Q: The target is a low molecular weight phosphatase family protein: MKKKINVLFVCIANSCRSQMAEALFNELASNYAVDATAASAGTVPADDVNPSALKVLKELNIDHHSDPKILSDEMMSEADVIISMGCMASDFCPVTFIPKTQDWRINDPVSHPIEKFREVRDVIKEKVDILLQELSKSEK

The starting nanobody, numbered sequentially: QLQLVESGGGLVQAGGSMRLSCAASGSSIFLNSGWHRQAPGKQRELVAAIRDGGTGYDDSVKGRFTISRDNTKNTVYLQMNSLKVEDTAVYYCARWLVFHPNDPYWGQGTQVTVSS

Here is the predicted structure of the unmutated complex.
């Protein structure tokens, strides 16, 4: 039986970049020969998902329903891959999680016009497609 | 196939220093790398790891060991200072491709022996 791959996207607020990454990953995963799912969390979570993030996802026909939530050691332990949007300080990552952690260094679109959210969404989508392609290769 | 070539091990007196190297053959790109060690009768343990944007260490080696890398040589290093007898172990390089998060490539291991 193939193991399900759990991906965890992290940023500070869990209101924009990591939420878009979660939504895009879960939407696109069915296009690949891999059993994978994503969740997201924040180190200092906001109260709500950023409305502009939801809007730009909706432009791609993605109806995303998730709430910001606090990152926990349990979530990091259960993840097979941890992806930081560029927000996770290295001093808060126990050595045991470093091998499964990547940093995508995604620009924060908050406080910019909606066009910036579209650019960030598209960069994330490209990186998600690449990640899914590579995860599907490991299943062969 | 990809090979990891570890070097730099051997015998050293307590309080001494040693540098381990792990070079990868070919053009594979490793995002994350680490050093594990296994003492006789013990489980293999991760003592140092490096990723883009940071490094981390097990508490037993913090302040004494430093992991670094040179991407132009596809090589990762472990600088070990203030060595103790309890650091005696086989040290294994582990390196992860971006695309294989649960299946690292392992080196063959290099013995480090710290004498009192």
């Amino acid at each position: 039986m193939k193991k399900k791959i759990n991906v965890l996207f992290v940023c500070i607020a869990n209101s924009c970049r990591s939420q878009m990454a979660e939504a895009l990953f879960n939407e696109l995963a069915s296009n690949y020969a891999v059993d994978a799912t994503a969740a997201s969390a924040g180190t200092v979570p906001a109260d709500d998902v950023n409305p502009s993030a939801l809007k730009v996802l909706k432009e791609l026909n993605i109806d995303h329903h998730s709430d910001p939530k606090i990152l926990s050691d349990e979530m990091m332990s259960e993840a097979d891959v941890i992806i930081s949007m560029g927000c996770m300080a290295s001093d808060f990552c126990p050595v045991t999680f470093i091998p499964k952690t990547q940093d995508w260094r995604i620009n924060d679109p908050v406080s910019h016009p909606i066009e910036k959210f579209r650019e960030v969404r598209d960069v994330i989508k490209e990186k998600v497609d690449i990640l899914l392609q590579e995860l599907s290769k490991s299943e062969k | 196939q990809l090979q990891l070539v570890e070097s730099g091990g051997g015998l050293v007196q307590a309080g001494g220093s040693m540098r381990l190297s792990c070079a990868a053959s070919g053009s594979s790109i490793f995002l994350n790398s680490g050093w594990h060690r296994q003492a006789p009768g013990k489980q293999r343990e991760l003592v140092a790891a490096i990723r883009d944007g940071g490094t981390g260490y097990d508490d037993s080696v913090k302040g004494r060991f430093t992991i670094s890398r040179d991407n132009t040589k596809n090589t990762v290093y472990l600088q070990m200072n203030s060595l103790k007898v309890e650091d005696t172990a086989v040290y294994y390089c582990a390196r992860w491709l971006v695309f294989h998060p649960n299946d690292p490539y392992w080196g063959q291991g290099t013995q480090v022996t710290v004498s009192s």

A: All structures and binding effects here are predicted, not measured.

Q: Binder Ile50 grazes target Ile98, and binder Val98 grazes target Gln102. How does Ile50Phe/Val98Leu affect binding?

A: Predicted binding is greatly impaired, with no reliable pose. Neither substitution can be blamed alone, and the start remains the template, the best design so far.

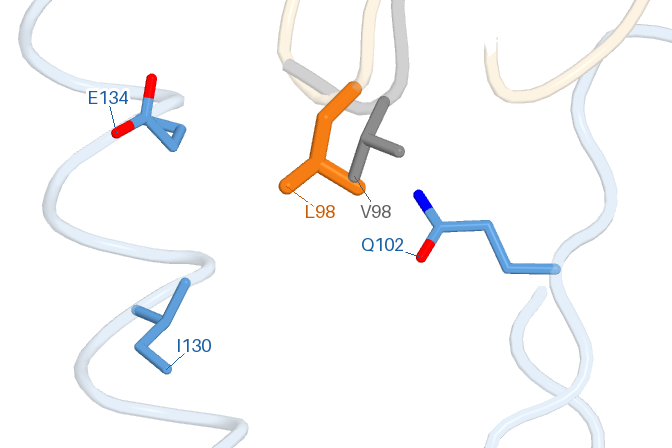
Val98Leu overlaid on the earlier pose, old side chain gray and new orange, with target Gln102, Ile130 and Glu134 blue. The close-ups each come from a single predicted structure, whose polar contacts are dashed; the text counts only contacts that most of the models share.

Q: Binder Gly53 brushes target Arg105, while Pro101 rests on target Val81 and Leu135. What is the net effect of Gly53Tyr/Pro101Gly?

A: A large predicted loss, leaving the pose uncertain. Glycine may loosen CDR3 where proline stiffens it, or tyrosine may crowd CDR2.

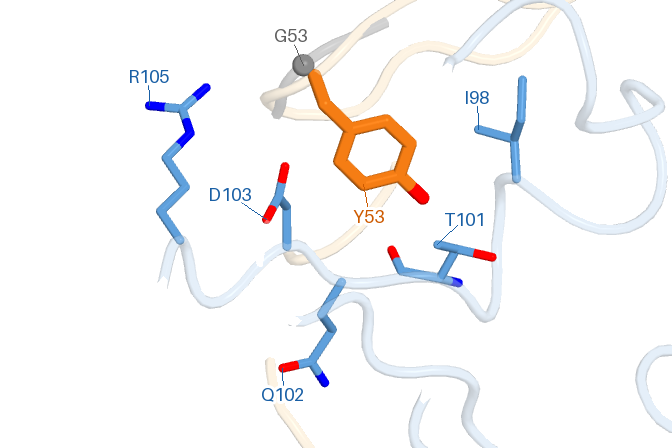
Gly53Tyr overlaid on the earlier pose, near target Asp103 and Arg105.

Q: In CDR3, Val98 skims target Gln102 and Phe99 lies against target Glu134. True or false: Val98Ile/Phe99Tyr binds less well than the template.

A: False; it is predicted to bind better and becomes the template. Binder Ile98 settles against target Gln102. Tyr99 contacts target Ile83, Gln102, Leu131 and Glu134 and hydrogen-bonds to Trp104. These gains probably outweigh the packing lost between binder Ala49 and target Pro99, and between binder Pro101 and target Val81.

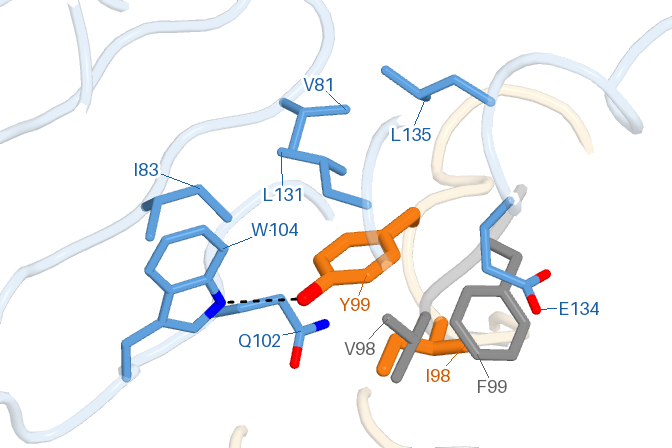
Val98Ile/Phe99Tyr with target Ile83, Gln102, Trp104, Leu131 and Glu134.

Q: Leu31 in CDR1 leans on target Gln102, and His100 in CDR3 just reaches target Glu134 and Ser138. Does Leu31Gln/His100Arg strengthen binding?

A: Yes, predicted binding strengthens, and both substitutions carry forward. Gln31 keeps the contact, while Arg100 lightly touches target Glu134 and Lys137. Arginine's charge may suit the glutamate, but the contacts explain little.

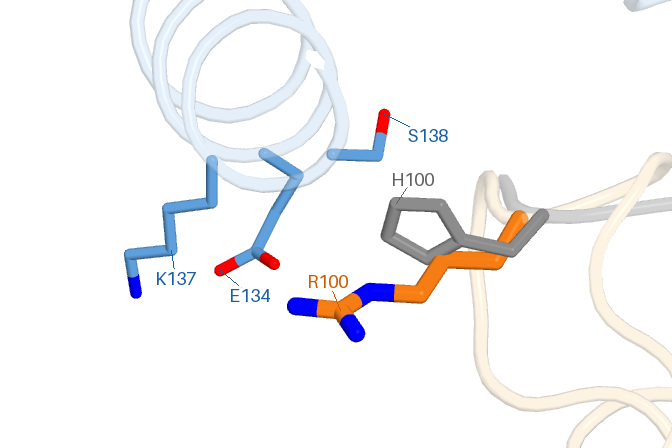
His100Arg with target Glu134, Lys137 and Ser138.

Q: In CDR2, Ala49 meets target Ile98. Arg51 contacts target Ile98 and Thr101 and hydrogen-bonds to the Met88 backbone, while Asp52 forms a salt bridge with target Arg105. Is Ala49Val/Arg51Gln/Asp52Ile better, worse or equivalent?

A: A far worse binder in the prediction, with no dependable placement. Lost polar contacts or crowding by valine could be responsible.

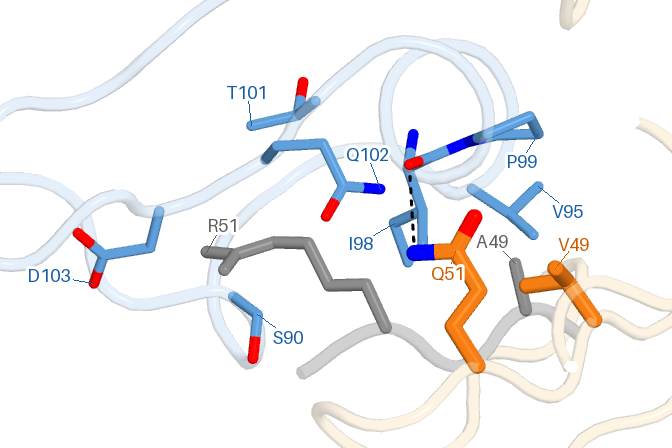
Ala49Val/Arg51Gln with target Ile98, Pro99 and Thr101.

Q: Binder Gly56 and Asp58 both graze target Val95, and the glycine also brushes target Ile98. How would you characterise Gly56Leu/Asp58Leu?

A: Modelled binding is severely impaired, and no clear pose emerges. The neighbouring target residues are hydrophobic, but there may be no room for leucine.

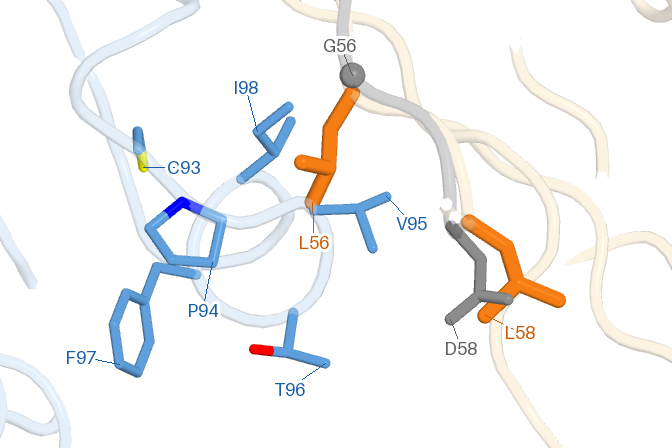
Gly56Leu/Asp58Leu overlaid on the earlier pose, near target Val95 and Ile98.

Q: Asn32 in CDR1 hydrogen-bonds to the target backbone at Ile98, Pro99 and Thr101. Binder Arg51 touches target Met88, Ile98 and Thr101, and Gly53 skims target Arg105. What is the net effect of Asn32Phe/Arg51Thr/Gly53Trp?

A: A large computed loss, without a trustworthy pose. Phenylalanine cannot replace asparagine's side-chain hydrogen bonds, though the other substitutions may also hurt.

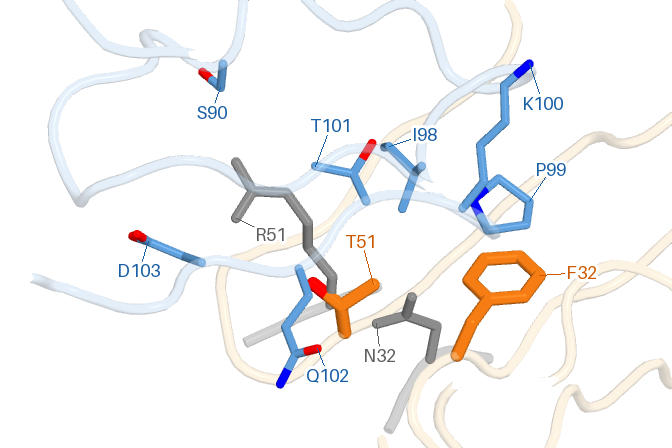
Asn32Phe/Arg51Thr with target Ile98, Pro99 and Thr101.

Q: Binder Ile98 rests on target Gln102, and Arg100 brushes target Glu134 and Lys137. True or false: Ile98Val/Arg100Leu binds less well than the template.

A: True, it is predicted to bind far less well, and its placement is uncertain. Reduced packing and lost charge may both matter, although the start holds a pose with Val98.

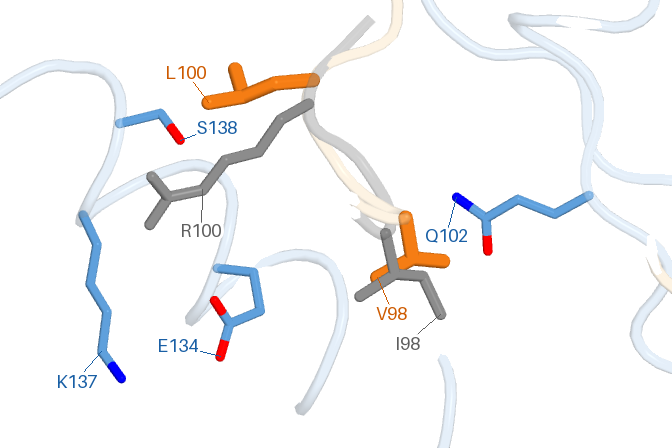
Ile98Val/Arg100Leu with target Gln102, Glu134 and Lys137.

Q: Binder Gly56 skims target Val95 and Ile98, while Trp96 in CDR3 lies against target Pro99. Does Gly56Ile/Trp96Ser strengthen binding?

A: No, predicted binding gets much weaker, with no settled pose. Serine removes an aromatic surface suited to proline, and isoleucine may add unwelcome bulk.

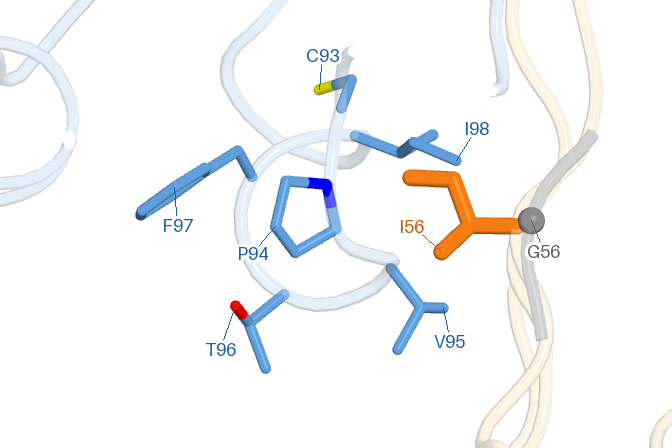
Gly56Ile overlaid on the earlier pose, near target Val95 and Ile98.

Q: Binder Asp52 pairs with target Arg105, and Thr55 grazes target Ser90 and Ile98. Is Asp52Glu/Thr55Ser better, worse or equivalent?

A: About equivalent as modelled, so the template stays. Glu52 has no stable contact, while Ser55 brushes target Ser90, Asp91 and Ile98. The salt bridge therefore seems to contribute little.

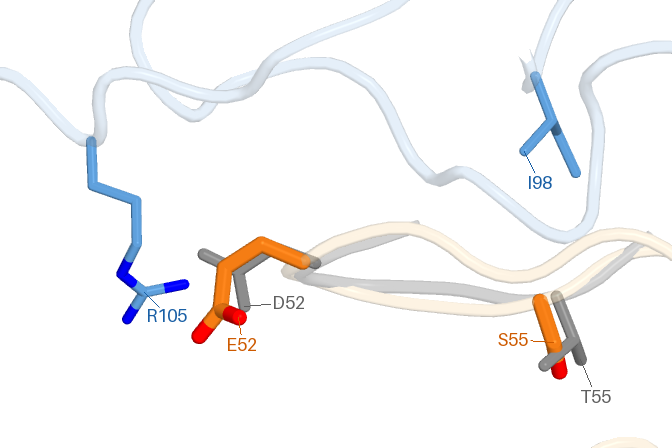
Asp52Glu/Thr55Ser with target Ile98 and Arg105.

Q: Binder Asn32 and Arg51 hydrogen-bond to the target backbone, and Arg100 just reaches target Glu134 and Lys137. How does Asn32Asp/Arg51His/Arg100Ser fare?

A: Predicted binding is badly impaired, and the pose is unresolved. Aspartate resembles asparagine in shape but cannot donate side-chain hydrogen bonds, a possible cause alongside the lost arginines.

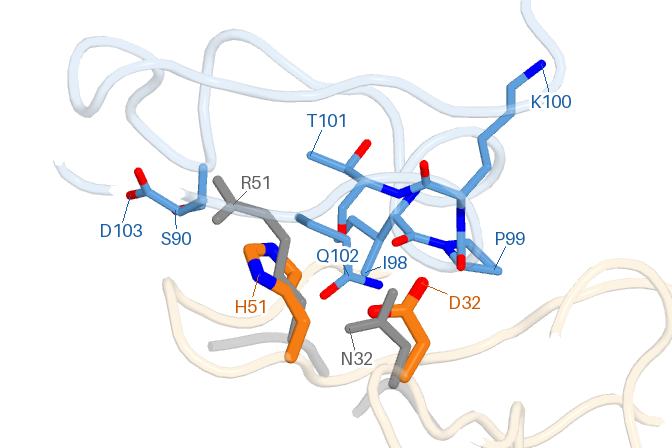
Asn32Asp/Arg51His overlaid on the earlier pose, near target Ile98, Pro99 and Thr101.

Q: Binder Gly56 grazes target Val95 and Ile98, while the binder's own Ile98 contacts target Gln102. What is the net effect of Gly56Phe/Ile98Ser?

A: A large predicted loss, with no reliable placement. The ring may clash, and serine offers little packing surface.

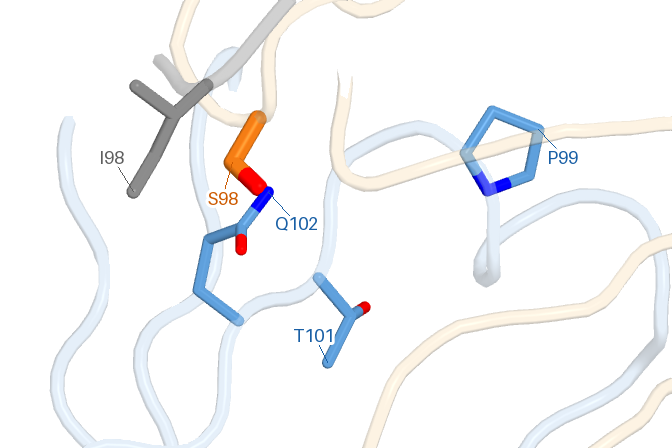
Ile98Ser overlaid on the earlier pose, near target Pro99, Thr101 and Gln102.

Q: Binder Gln31 contacts target Gln102, and Trp96 meets target Pro99. Binder Tyr99 sits among target Ile83, Gln102, Leu131 and Glu134, hydrogen-bonding to Trp104. True or false: Gln31Thr/Trp96Tyr/Tyr99Gly binds less well than the template.

A: False; it is predicted to bind better and becomes the template. Tyr96 keeps the proline contact, Thr31 only grazes target Gln102, and Gly99 skims target Asp80, Val81 and Leu135. Packing is gained elsewhere: binder Ala49 on target Pro99, binder Leu97 on target Lys140, and binder Ile98 on target Val81. Glycine may let CDR3 settle differently, though this round isolates no substitution.

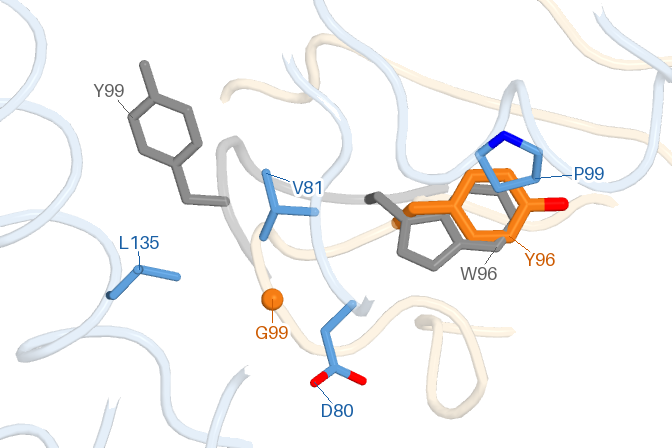
Trp96Tyr/Tyr99Gly, with the old binder overlaid on the new pose, near target Asp80, Val81, Pro99 and Leu135.

Q: Binder Gly56 still brushes target Val95 and Ile98, and Pro101 now rests on target Asp80 and Lys100. Does Gly56Leu/Pro101Asn strengthen binding?

A: No, computed binding is much weaker, without a clear pose. Every variant enlarging Gly56 has fared badly, suggesting limited space, but losing proline's rigidity could also matter.

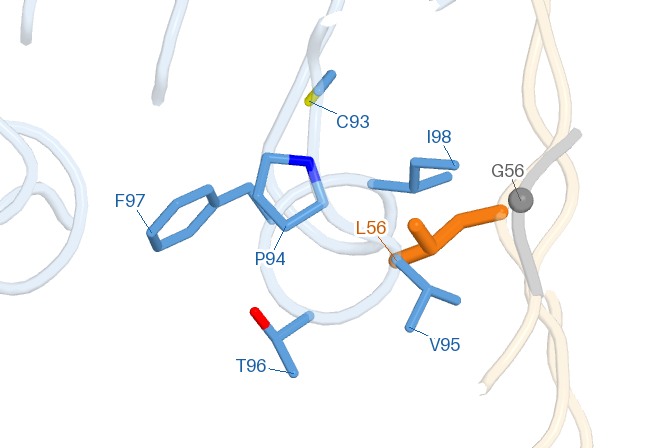
Gly56Leu overlaid on the earlier pose, near target Val95 and Ile98.

Q: Binder Asn32 bonds to the target backbone around Pro99, and Gly99 lightly touches target Asp80, Val81 and Leu135. Is Asn32Trp/Gly99Tyr better, worse or equivalent?

A: Far worse by prediction, with an uncertain pose. Tryptophan probably disrupts the backbone bonds. Tyrosine suits position 99 in earlier templates but may no longer fit this loop.

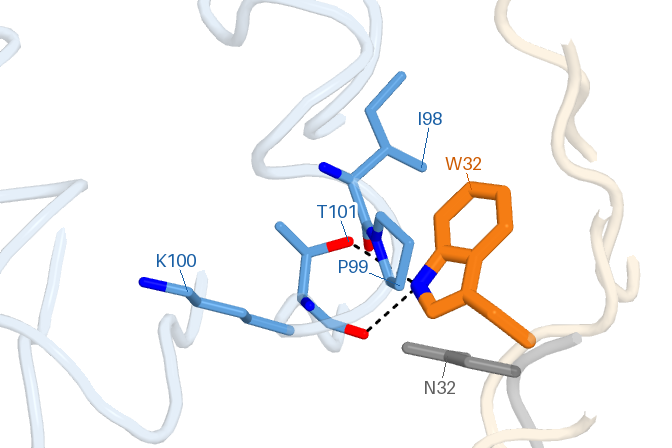
Asn32Trp with target Ile98, Pro99, Lys100 and Thr101.

Q: Binder Asp58 grazes target Val95. In CDR3, Asp103 holds target Lys140 through packing, a salt bridge and a backbone hydrogen bond. How would you characterise Asp58Leu/Asp103Pro?

A: Predicted binding is greatly impaired. Neither new residue keeps a stable contact, binder Leu97 and Pro104 lose their hold on target Lys140, and binder Ile98 loses its packing on target Val81. Proline lacks both the charge and a backbone NH, so it may unsettle the loop, though Asp58Leu could contribute.

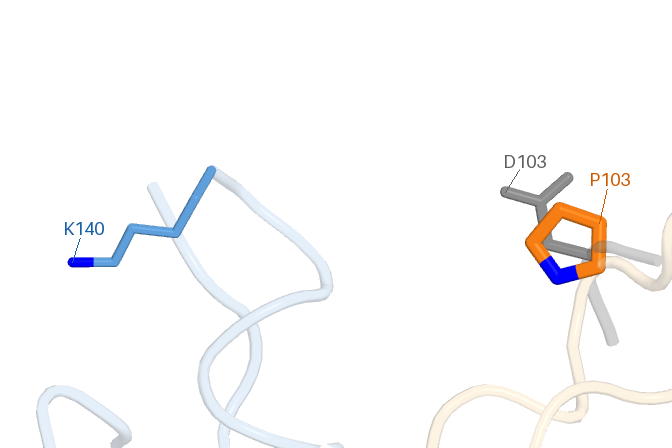
Asp103Pro with target Lys140.

Q: Binder Ala49 lies against target Ile98 and Pro99, and Arg51 against target Ile98 and Thr101. What is the net effect of Ala49Arg/Arg51Lys?

A: A large predicted loss, with no dependable pose. Arginine probably overfills alanine's space, and lysine may not reproduce the packing of Arg51.

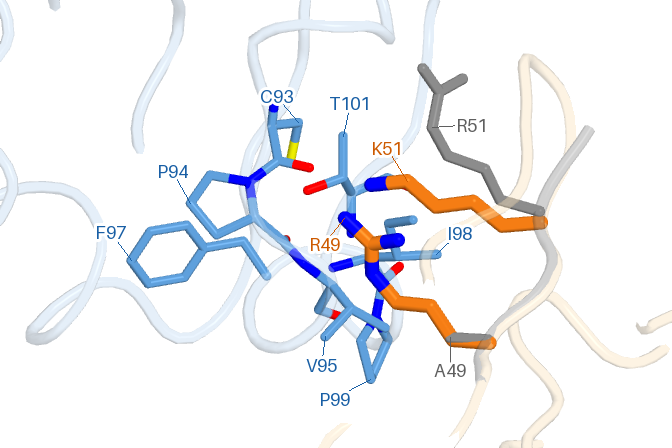
Ala49Arg/Arg51Lys overlaid on the earlier pose, near target Val95, Ile98, Pro99 and Thr101.

Q: Which design ranks best overall?

A: The template from round thirteen, which differs from the start by Leu31Thr/Trp96Tyr/Val98Ile/Phe99Gly/His100Arg. It is predicted to bind far better than the start, with a confidently modelled interface.

Its sequence: QLQLVESGGGLVQAGGSMRLSCAASGSSIFTNSGWHRQAPGKQRELVAAIRDGGTGYDDSVKGRFTISRDNTKNTVYLQMNSLKVEDTAVYYCARYLIGRPNDPYWGQGTQVTVSS

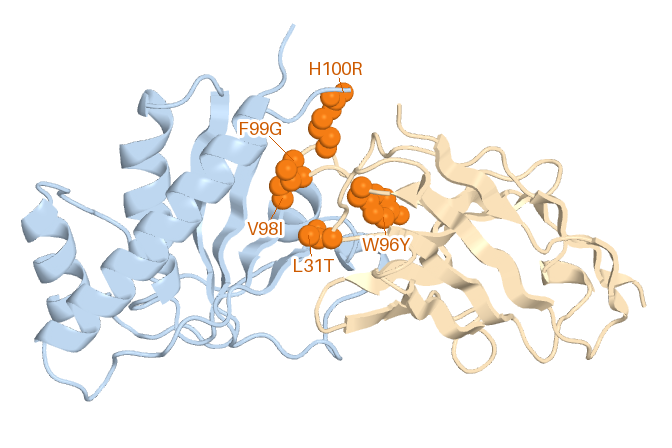
The final complex, target pale blue and binder pale orange, with side chains that differ from the start as orange spheres.

Q: What does this target want from a binder?

A: The predictions favor a close fit around the target's Val95 to Thr101 stretch. The binder supplies an amide at Asn32 for backbone hydrogen bonds, hydrophobic Leu46 from the framework, small Ala49, long Arg51 and an aromatic ring at 96.

In CDR3, they favor hydrophobic Ile98 against target Val81, Leu131, Glu134 and Leu135, with glycine beside it in this arrangement, and Pro101 against target Asp80 and Lys100. Target Lys140 is held by the binder's acidic Asp103, together with Leu97, Arg100, Pro104 and Tyr105.

They disfavor bulk at binder positions 49, 53 and 56, and replacing Asn32, Arg51, Pro101 or Asp103, whereas the Asp52 salt bridge looks dispensable. Every round combines substitutions, so each single-position preference remains an inference.